# Side-chain swaps in an antibody Fv against a Dabb family protein

The starting design is an antibody Fv whose loops sit against a Dabb family protein from Actinomycetes, covering part of a helix and the loop and strand that follow it.

Target sequence: MIRHVVLFKFKPGIDWNDPRALAAERTAAKVGTEVPQLRDWRYGRNLSTRDIAYDFLVDGLLNDMEDVEKYLVHPFHQDAIRQWREISDWVIVDVEV

Starting design: VH: QVQLQESGPGLVKPSETLSLTCTVSGFSITRQFWHWVRQAPGKGLEWLGVIYFEDDTTYNTPFTSRLTISVDTSKNQFSLKLSSVTAADTAVYYCARMLLTYFDHWGQGTLVTVSS VL: EIVLTQSPDFQSVTPKEKVTITCRASQSIGRSLHWYQQKPDQSPKLLIKHASDLVSGIPSRFSGSGSGTDFTLTINSLEAEDAATYYCQQKYFSPITFGQGTKLEIK

Predicted starting complex, target first:
Amino acid sequence: MIRHVVLFKFKPGIDWNDPRALAAERTAAKVGTEVPQLRDWRYGRNLSTRDIAYDFLVDGLLNDMEDVEKYLVHPFHQDAIRQWREISDWVIVDVEV
Amino acid sequence: QVQLQESGPGLVKPSETLSLTCTVSGFSITRQFWHWVRQAPGKGLEWLGVIYFEDDTTYNTPFTSRLTISVDTSKNQFSLKLSSVTAADTAVYYCARMLLTYFDHWGQGTLVTVSS
Amino acid sequence: EIVLTQSPDFQSVTPKEKVTITCRASQSIGRSLHWYQQKPDQSPKLLIKHASDLVSGIPSRFSGSGSGTDFTLTINSLEAEDAATYYCQQKYFSPITFGQGTKLEIK
Repeated sequence: MIRHVVLFKFKPGIDWNDPRALAAERTAAKVGTEVPQLRDWRYGRNLSTRDIAYDFLVDGLLNDMEDVEKYLVHPFHQDAIRQWREISDWVIVDVEV
Repeated sequence: QVQLQESGPGLVKPSETLSLTCTVSGFSITRQFWHWVRQAPGKGLEWLGVIYFEDDTTYNTPFTSRLTISVDTSKNQFSLKLSSVTAADTAVYYCARMLLTYFDHWGQGTLVTVSS
Repeated sequence: EIVLTQSPDFQSVTPKEKVTITCRASQSIGRSLHWYQQKPDQSPKLLIKHASDLVSGIPSRFSGSGSGTDFTLTINSLEAEDAATYYCQQKYFSPITFGQGTKLEIK
């Protein structure tokens, strides 16, 4: 199976008081119920005070890289990415588990 | 441990509004997907709708004009109102939590009878 | 909307028998098919998620299989307490739908 992890970092001037960040968080939460290829879906705000910390995590479990591709192109995921692109940058990793 | 408990009147007159409350314990009601599902006597399960946060709702098409689902975060409760009821709305009503695409927690159910 | 058609509607079964229940989806739903047990006067209980994933605490005599449109629930050695109605459910497409149910009774 594949674990897909994304770490989001807010652009300068953005924080959790911004309505766009709250909306993006709500949409990220719904990805787990809207994208049927997901076998597990976790998300959450950063708790670390370290300067190297990112701001938000999503963590999805999928059967294989074919299902990762279906997740990536899913219309609901595309809507989530559109919202997050406005307020953040991110890094990803896909690992076999 | 998450527990769900339905409450409300068991008898409702035709044309009136059916009103139920689900009390959630052992977990915060926020950031979860709360559903209502019903079952007419001797029949199968029928999905009614879902709420996420206080204003993000989706209703099954036959119910869009009559159904309201709402949240009271201060009481850790969510509620169902179904207006203009008829005998066809007689059913056991369940509240349930959805995890991903499946229901992992259910209330015990409450029978609501619509009768004159 | 996705129609889930279960077979059979009703089956009279003997303890220790192997029982198979089917669920057919009107369109492909991948592996996004879940199974519930409902005993008389009780709420539904999740048995199997994602076609084949046994939920923690569910007896190993229950198993599920299938993908696409054809799914099965198997009880390998039926116990008397397995007398119940079984439902399949999907949310691959909105709205959420359930199969019509399969009632198992003990002979």

All structures and binding outcomes here come from computation, and none from experiment. Residues are numbered sequentially along each chain, and the antibody's are labelled heavy or light.

Heavy Phe33, Tyr52 and Phe53 lie along the target helix from Arg26 to Thr33, while heavy Asp55 and Asp56 pair with target Arg26 and Lys30. Heavy Leu100 reaches the strand. Light Lys91 engages target Thr33 and Glu34, and other light residues meet target Pro36 and Arg39. Each round is compared with the parent sequence, the best design up to that point.

## Round 1: light Tyr92His

Does the light Tyr92His variant gain or lose affinity for the target?

Prediction: It loses affinity and is set aside. The tyrosine rests against target Pro36, whereas the histidine cannot be placed reliably. Aromatic rings stack well on proline, so the larger ring may be the better partner.

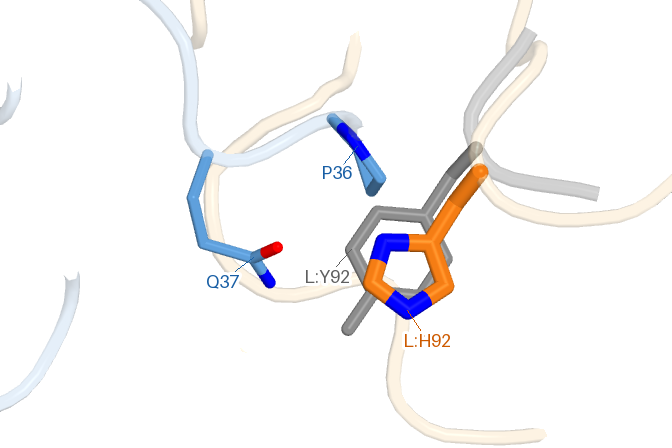
Light Tyr92His beside target Pro36 and Gln37, with the old side chain gray, the new one orange and target residues blue. The close-ups each come from a single predicted structure, whose polar contacts are dashed; the text goes by what most predictions agree on, which may be fewer bonds.

## Round 2: heavy Thr101Asp

How does heavy Thr101Asp affect the thermodynamic favourability of binding?

Prediction: It goes down sharply, so threonine stays. Threonine sits against target Thr33, but the aspartate's position is uncertain. Burying a charge without a partner could explain the loss.

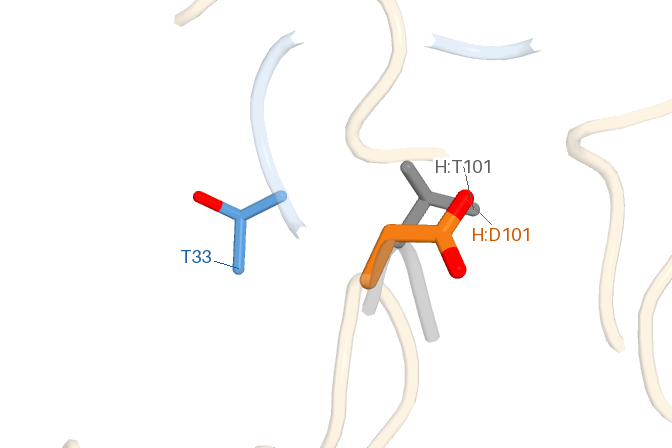
Heavy Thr101Asp beside target Thr33.

## Round 3: light Asp53Ala

Does light Asp53Ala help or harm binding?

Prediction: Neither, really, and the parent sequence stands. A salt bridge to target Arg39 gives way to a glancing contact. Among other shifts, heavy Leu100 trades target Trp41 for Arg39, so the bridge may be dispensable or its loss offset.

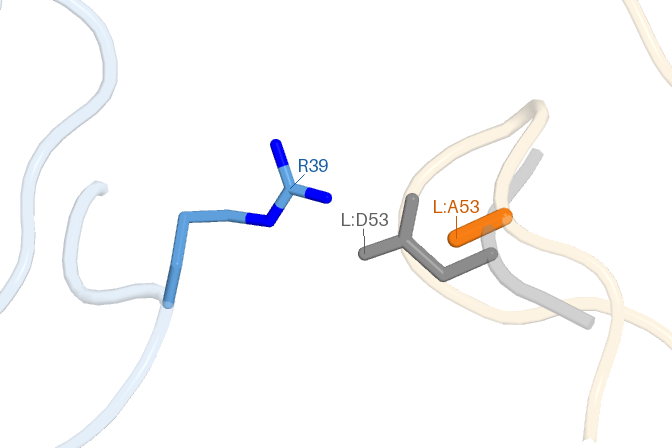
Light Asp53Ala beside target Arg39.

## Round 4: heavy Leu100Asn

Does heavy Leu100Asn leave affinity intact?

Prediction: No, affinity drops, and leucine stays. Leucine lies against target Gly32, Asp40 and Trp41, while asparagine keeps only Asp40. Light Lys91 also loses a hydrogen bond to target Thr33. A polar amide probably covers this surface less well than a hydrocarbon side chain.

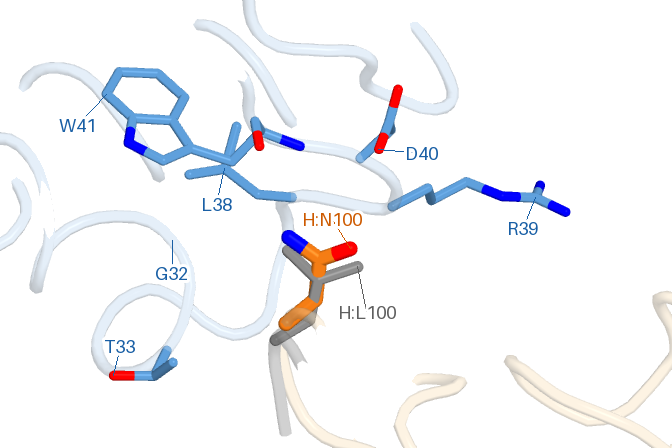
Heavy Leu100Asn among target Gly32, Asp40, Trp41 and their neighbours.

## Round 5: heavy Thr101Leu

Would heavy Thr101Leu be worth keeping for binding?

Prediction: No, binding declines steeply. Threonine's contact with target Thr33 is exchanged for a leucine with no dependable placement. Since aspartate also fares badly, charge cannot be the whole story; the position may need something small and uncharged.

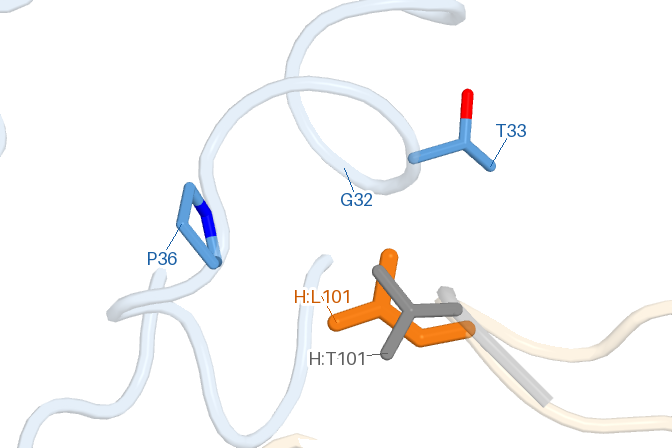
Heavy Thr101Leu near target Gly32, Thr33 and Pro36.

## Round 6: heavy Arg31Tyr

Is affinity gained or lost with heavy Arg31Tyr?

Prediction: Much is lost, and the swap is dropped. The arginine only grazes target Tyr43, and where the new tyrosine sits is unclear. The contacts do not explain so large a loss.

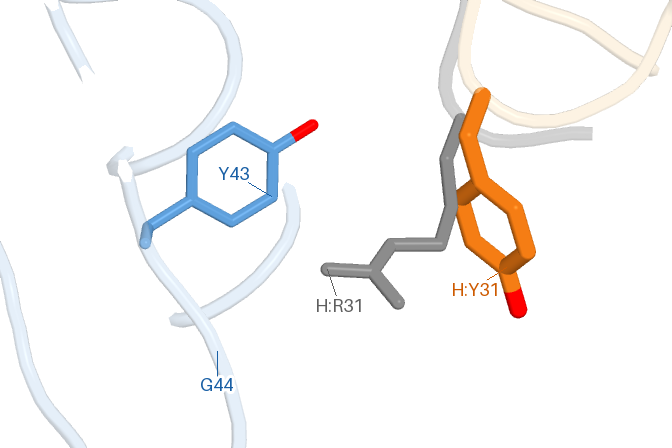
Heavy Arg31Tyr near target Tyr43 and Gly44.

## Round 7: light Gly30Asp

What happens to the favourability of binding with light Gly30Asp?

Prediction: It goes up, and the swap joins the parent sequence. Glycine has no lasting contact, whereas aspartate hydrogen-bonds to target Gln37 and forms a salt bridge with target Lys70. Heavy Leu100 also gains contact with target Arg39. The carboxylate likely helps by reaching polar partners that glycine cannot.

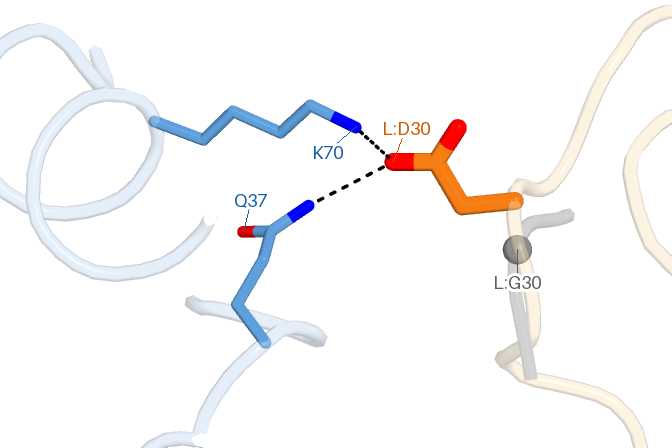
Light Gly30Asp with target Gln37 and Lys70.

## Round 8: heavy Leu100Met

Is heavy Leu100Met a help or a harm to binding?

Prediction: Neither, really, so leucine remains. Methionine keeps target Arg39 and Asp40, gives up Gly32 and Trp41, and hydrogen-bonds through its backbone to target Thr33. Another hydrophobic side chain of similar size appears acceptable.

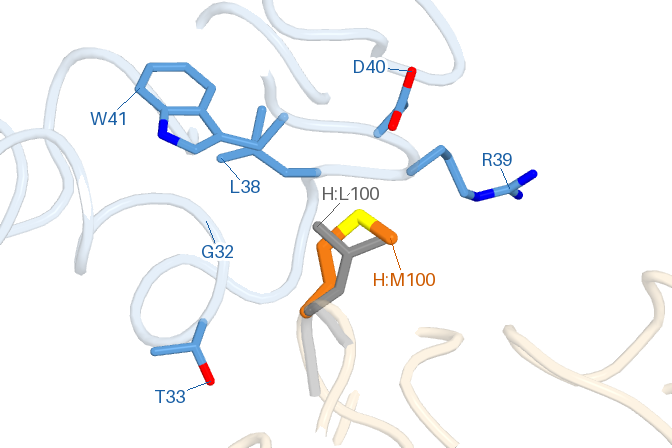
Heavy Leu100Met among target Thr33, Arg39, Asp40 and their neighbours.

## Round 9: heavy Phe33Tyr

Does affinity stay intact with heavy Phe33Tyr?

Prediction: No, it drops greatly, and phenylalanine stays. Both rings touch target Lys30 and Thr33, and tyrosine adds a hydrogen bond to Thr33. However, light Lys91 loses its bond to that side chain, and heavy Asp56 loses close packing with target Lys30. The added hydroxyl may disrupt an existing polar network.

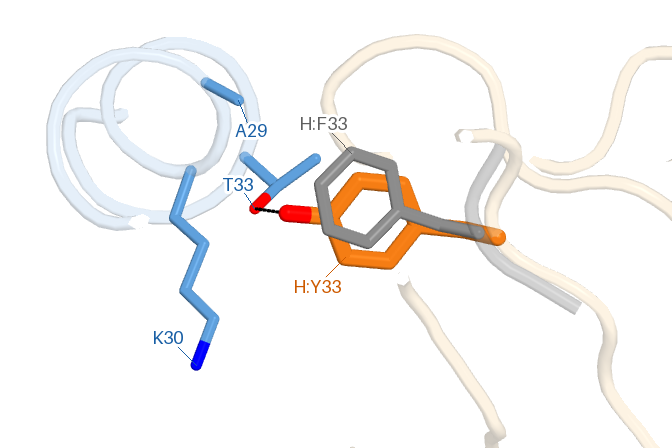
Heavy Phe33Tyr with target Ala29, Lys30 and Thr33.

## Round 10: heavy Leu100Asn alongside light Asp30

Would heavy Leu100Asn be worth adopting now that the parent sequence carries light Asp30?

Prediction: No, binding declines here too. Asparagine replaces leucine's nonpolar contacts with hydrogen bonds to the backbone of target Gly32 and Leu38, and light Lys91 again loses a bond to target Thr33. The new bonds apparently do not repay those losses.

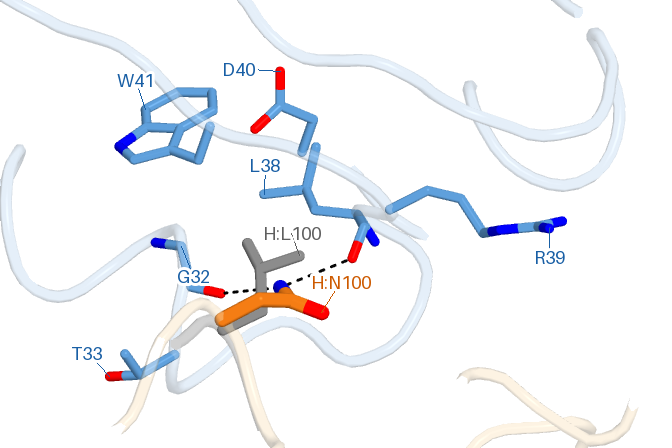
Heavy Leu100Asn among target Gly32, Thr33, Leu38 and their neighbours.

## Round 11: heavy Arg31Ser

Does the heavy Arg31Ser variant gain or lose affinity?

Prediction: It gains affinity and becomes the parent sequence. Before the swap, the arginine pairs with target Glu25 but lies near positively charged target Arg45. Serine makes no stable contact, while heavy Tyr52 gains a hydrogen bond to target Glu34 and heavy Phe53 reaches target Ala29 and Lys30. Given tyrosine's result here, removing charge seems insufficient; small size may let neighbouring residues settle.

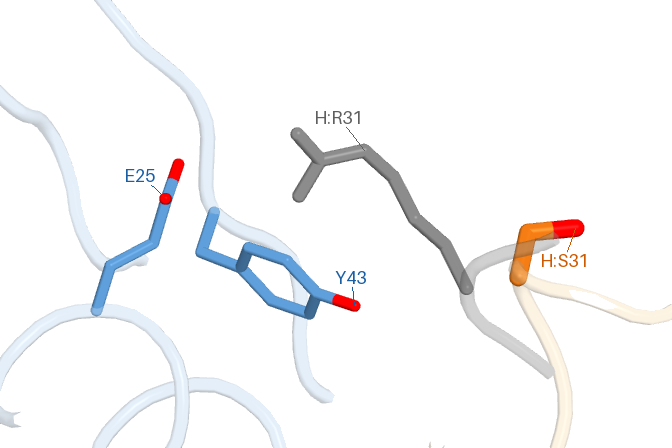
Heavy Arg31Ser near target Glu25 and Tyr43.

## Round 12: heavy Tyr52Phe

How is the favourability of binding affected by heavy Tyr52Phe?

Prediction: It goes down, so tyrosine is retained. Phenylalanine keeps target Lys30 and adds Arg26 and Ala29, but cannot hydrogen-bond to target Glu34. Heavy Phe53 also loses target Ala29 and Lys30. The hydroxyl probably helps hold this loop in position.

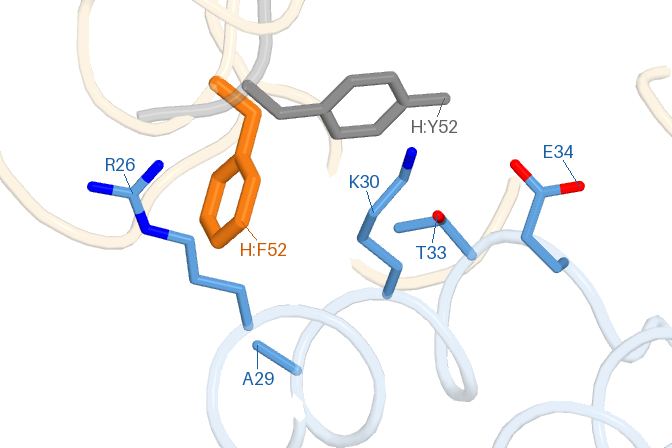
Heavy Tyr52Phe with target Arg26, Ala29, Lys30, Thr33 and Glu34.

## Round 13: light Arg31Asp

Put plainly, does light Arg31Asp help or harm binding?

Prediction: It helps, and is carried forward. A positive charge close to target Arg39 becomes a negative one that forms a salt bridge with it. Light Asp53 loses its own bridge there, so relief of repulsion may account for much of the gain.

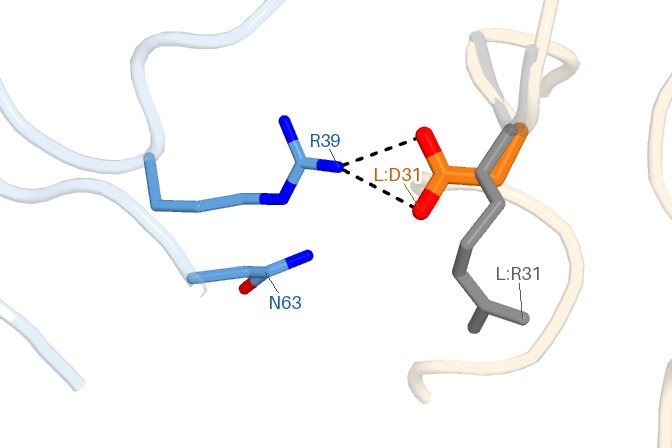
Light Arg31Asp with target Arg39 and Asn63.

## Round 14: heavy Phe33Glu

Does heavy Phe33Glu leave affinity as it is?

Prediction: No, affinity falls sharply, and the swap is discarded. The ring covers target Ala29, Lys30 and Thr33. Glutamate touches and hydrogen-bonds to Thr33 but sits near negatively charged target Glu34. As with tyrosine here, light Lys91 loses a bond to target Thr33, suggesting that polar groups suit this position poorly.

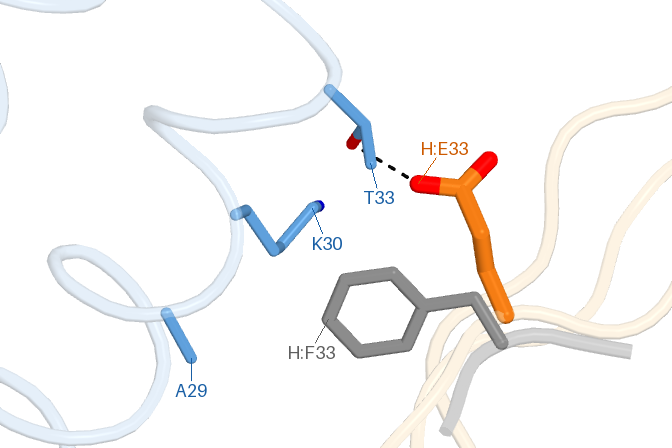
Heavy Phe33Glu with target Ala29, Lys30 and Thr33.

## Round 15: light Phe93Lys

If light Phe93Lys were adopted, would it be worth keeping?

Prediction: Not especially; binding barely changes, and the parent sequence stands. Neither side chain holds a contact with the target, which likely explains the tolerance.

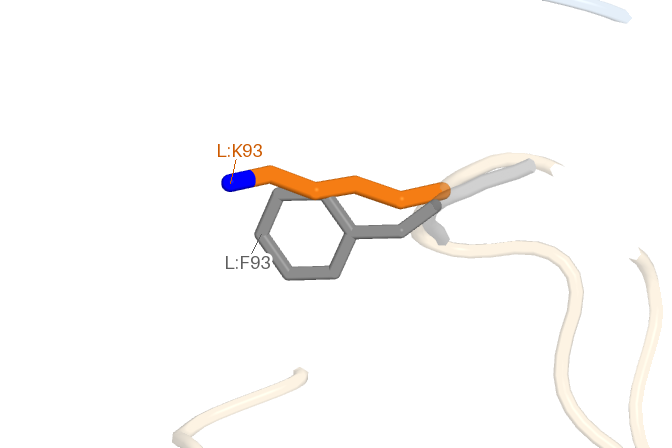
Light Phe93Lys, with no target residue close enough to draw.

## The resulting design

The best design overall carries light Gly30Asp, heavy Arg31Ser and light Arg31Asp. It is predicted to bind far better than the starting design, and its interface is modelled with confidence.

Final sequence: VH: QVQLQESGPGLVKPSETLSLTCTVSGFSITSQFWHWVRQAPGKGLEWLGVIYFEDDTTYNTPFTSRLTISVDTSKNQFSLKLSSVTAADTAVYYCARMLLTYFDHWGQGTLVTVSS VL: EIVLTQSPDFQSVTPKEKVTITCRASQSIDDSLHWYQQKPDQSPKLLIKHASDLVSGIPSRFSGSGSGTDFTLTINSLEAEDAATYYCQQKYFSPITFGQGTKLEIK

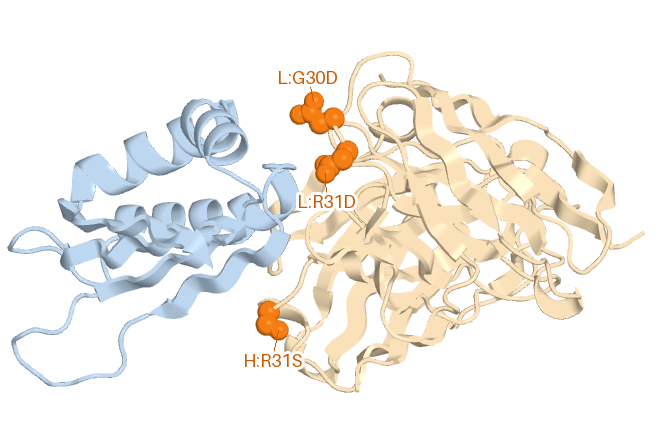
The whole final complex, with the target pale blue, the binder pale orange and side chains that differ from the start as orange spheres.

## What this target wants from a binder

Along the target helix, the predictions favour phenylalanine at heavy 33 and tyrosine at heavy 52, whose hydroxyl reaches target Glu34. Heavy Phe53, Asp55 and Asp56 and light His50 and Lys91 also carry the modelled interface, though no swap tests them directly.

Near the target loop and strand, they favour leucine or methionine at heavy 100, threonine at heavy 101 and tyrosine at light 92. Aspartates at light 30 and 31 complement target Lys70 and Arg39, and a small serine suits heavy 31. Light 53 and 93 tolerate the swaps tried.

The predictions argue against bulk at heavy 31, charge or bulk at heavy 101, and a positive charge facing target Arg39. They also disfavour polar replacements at heavy 33 and 100, even when these form new hydrogen bonds.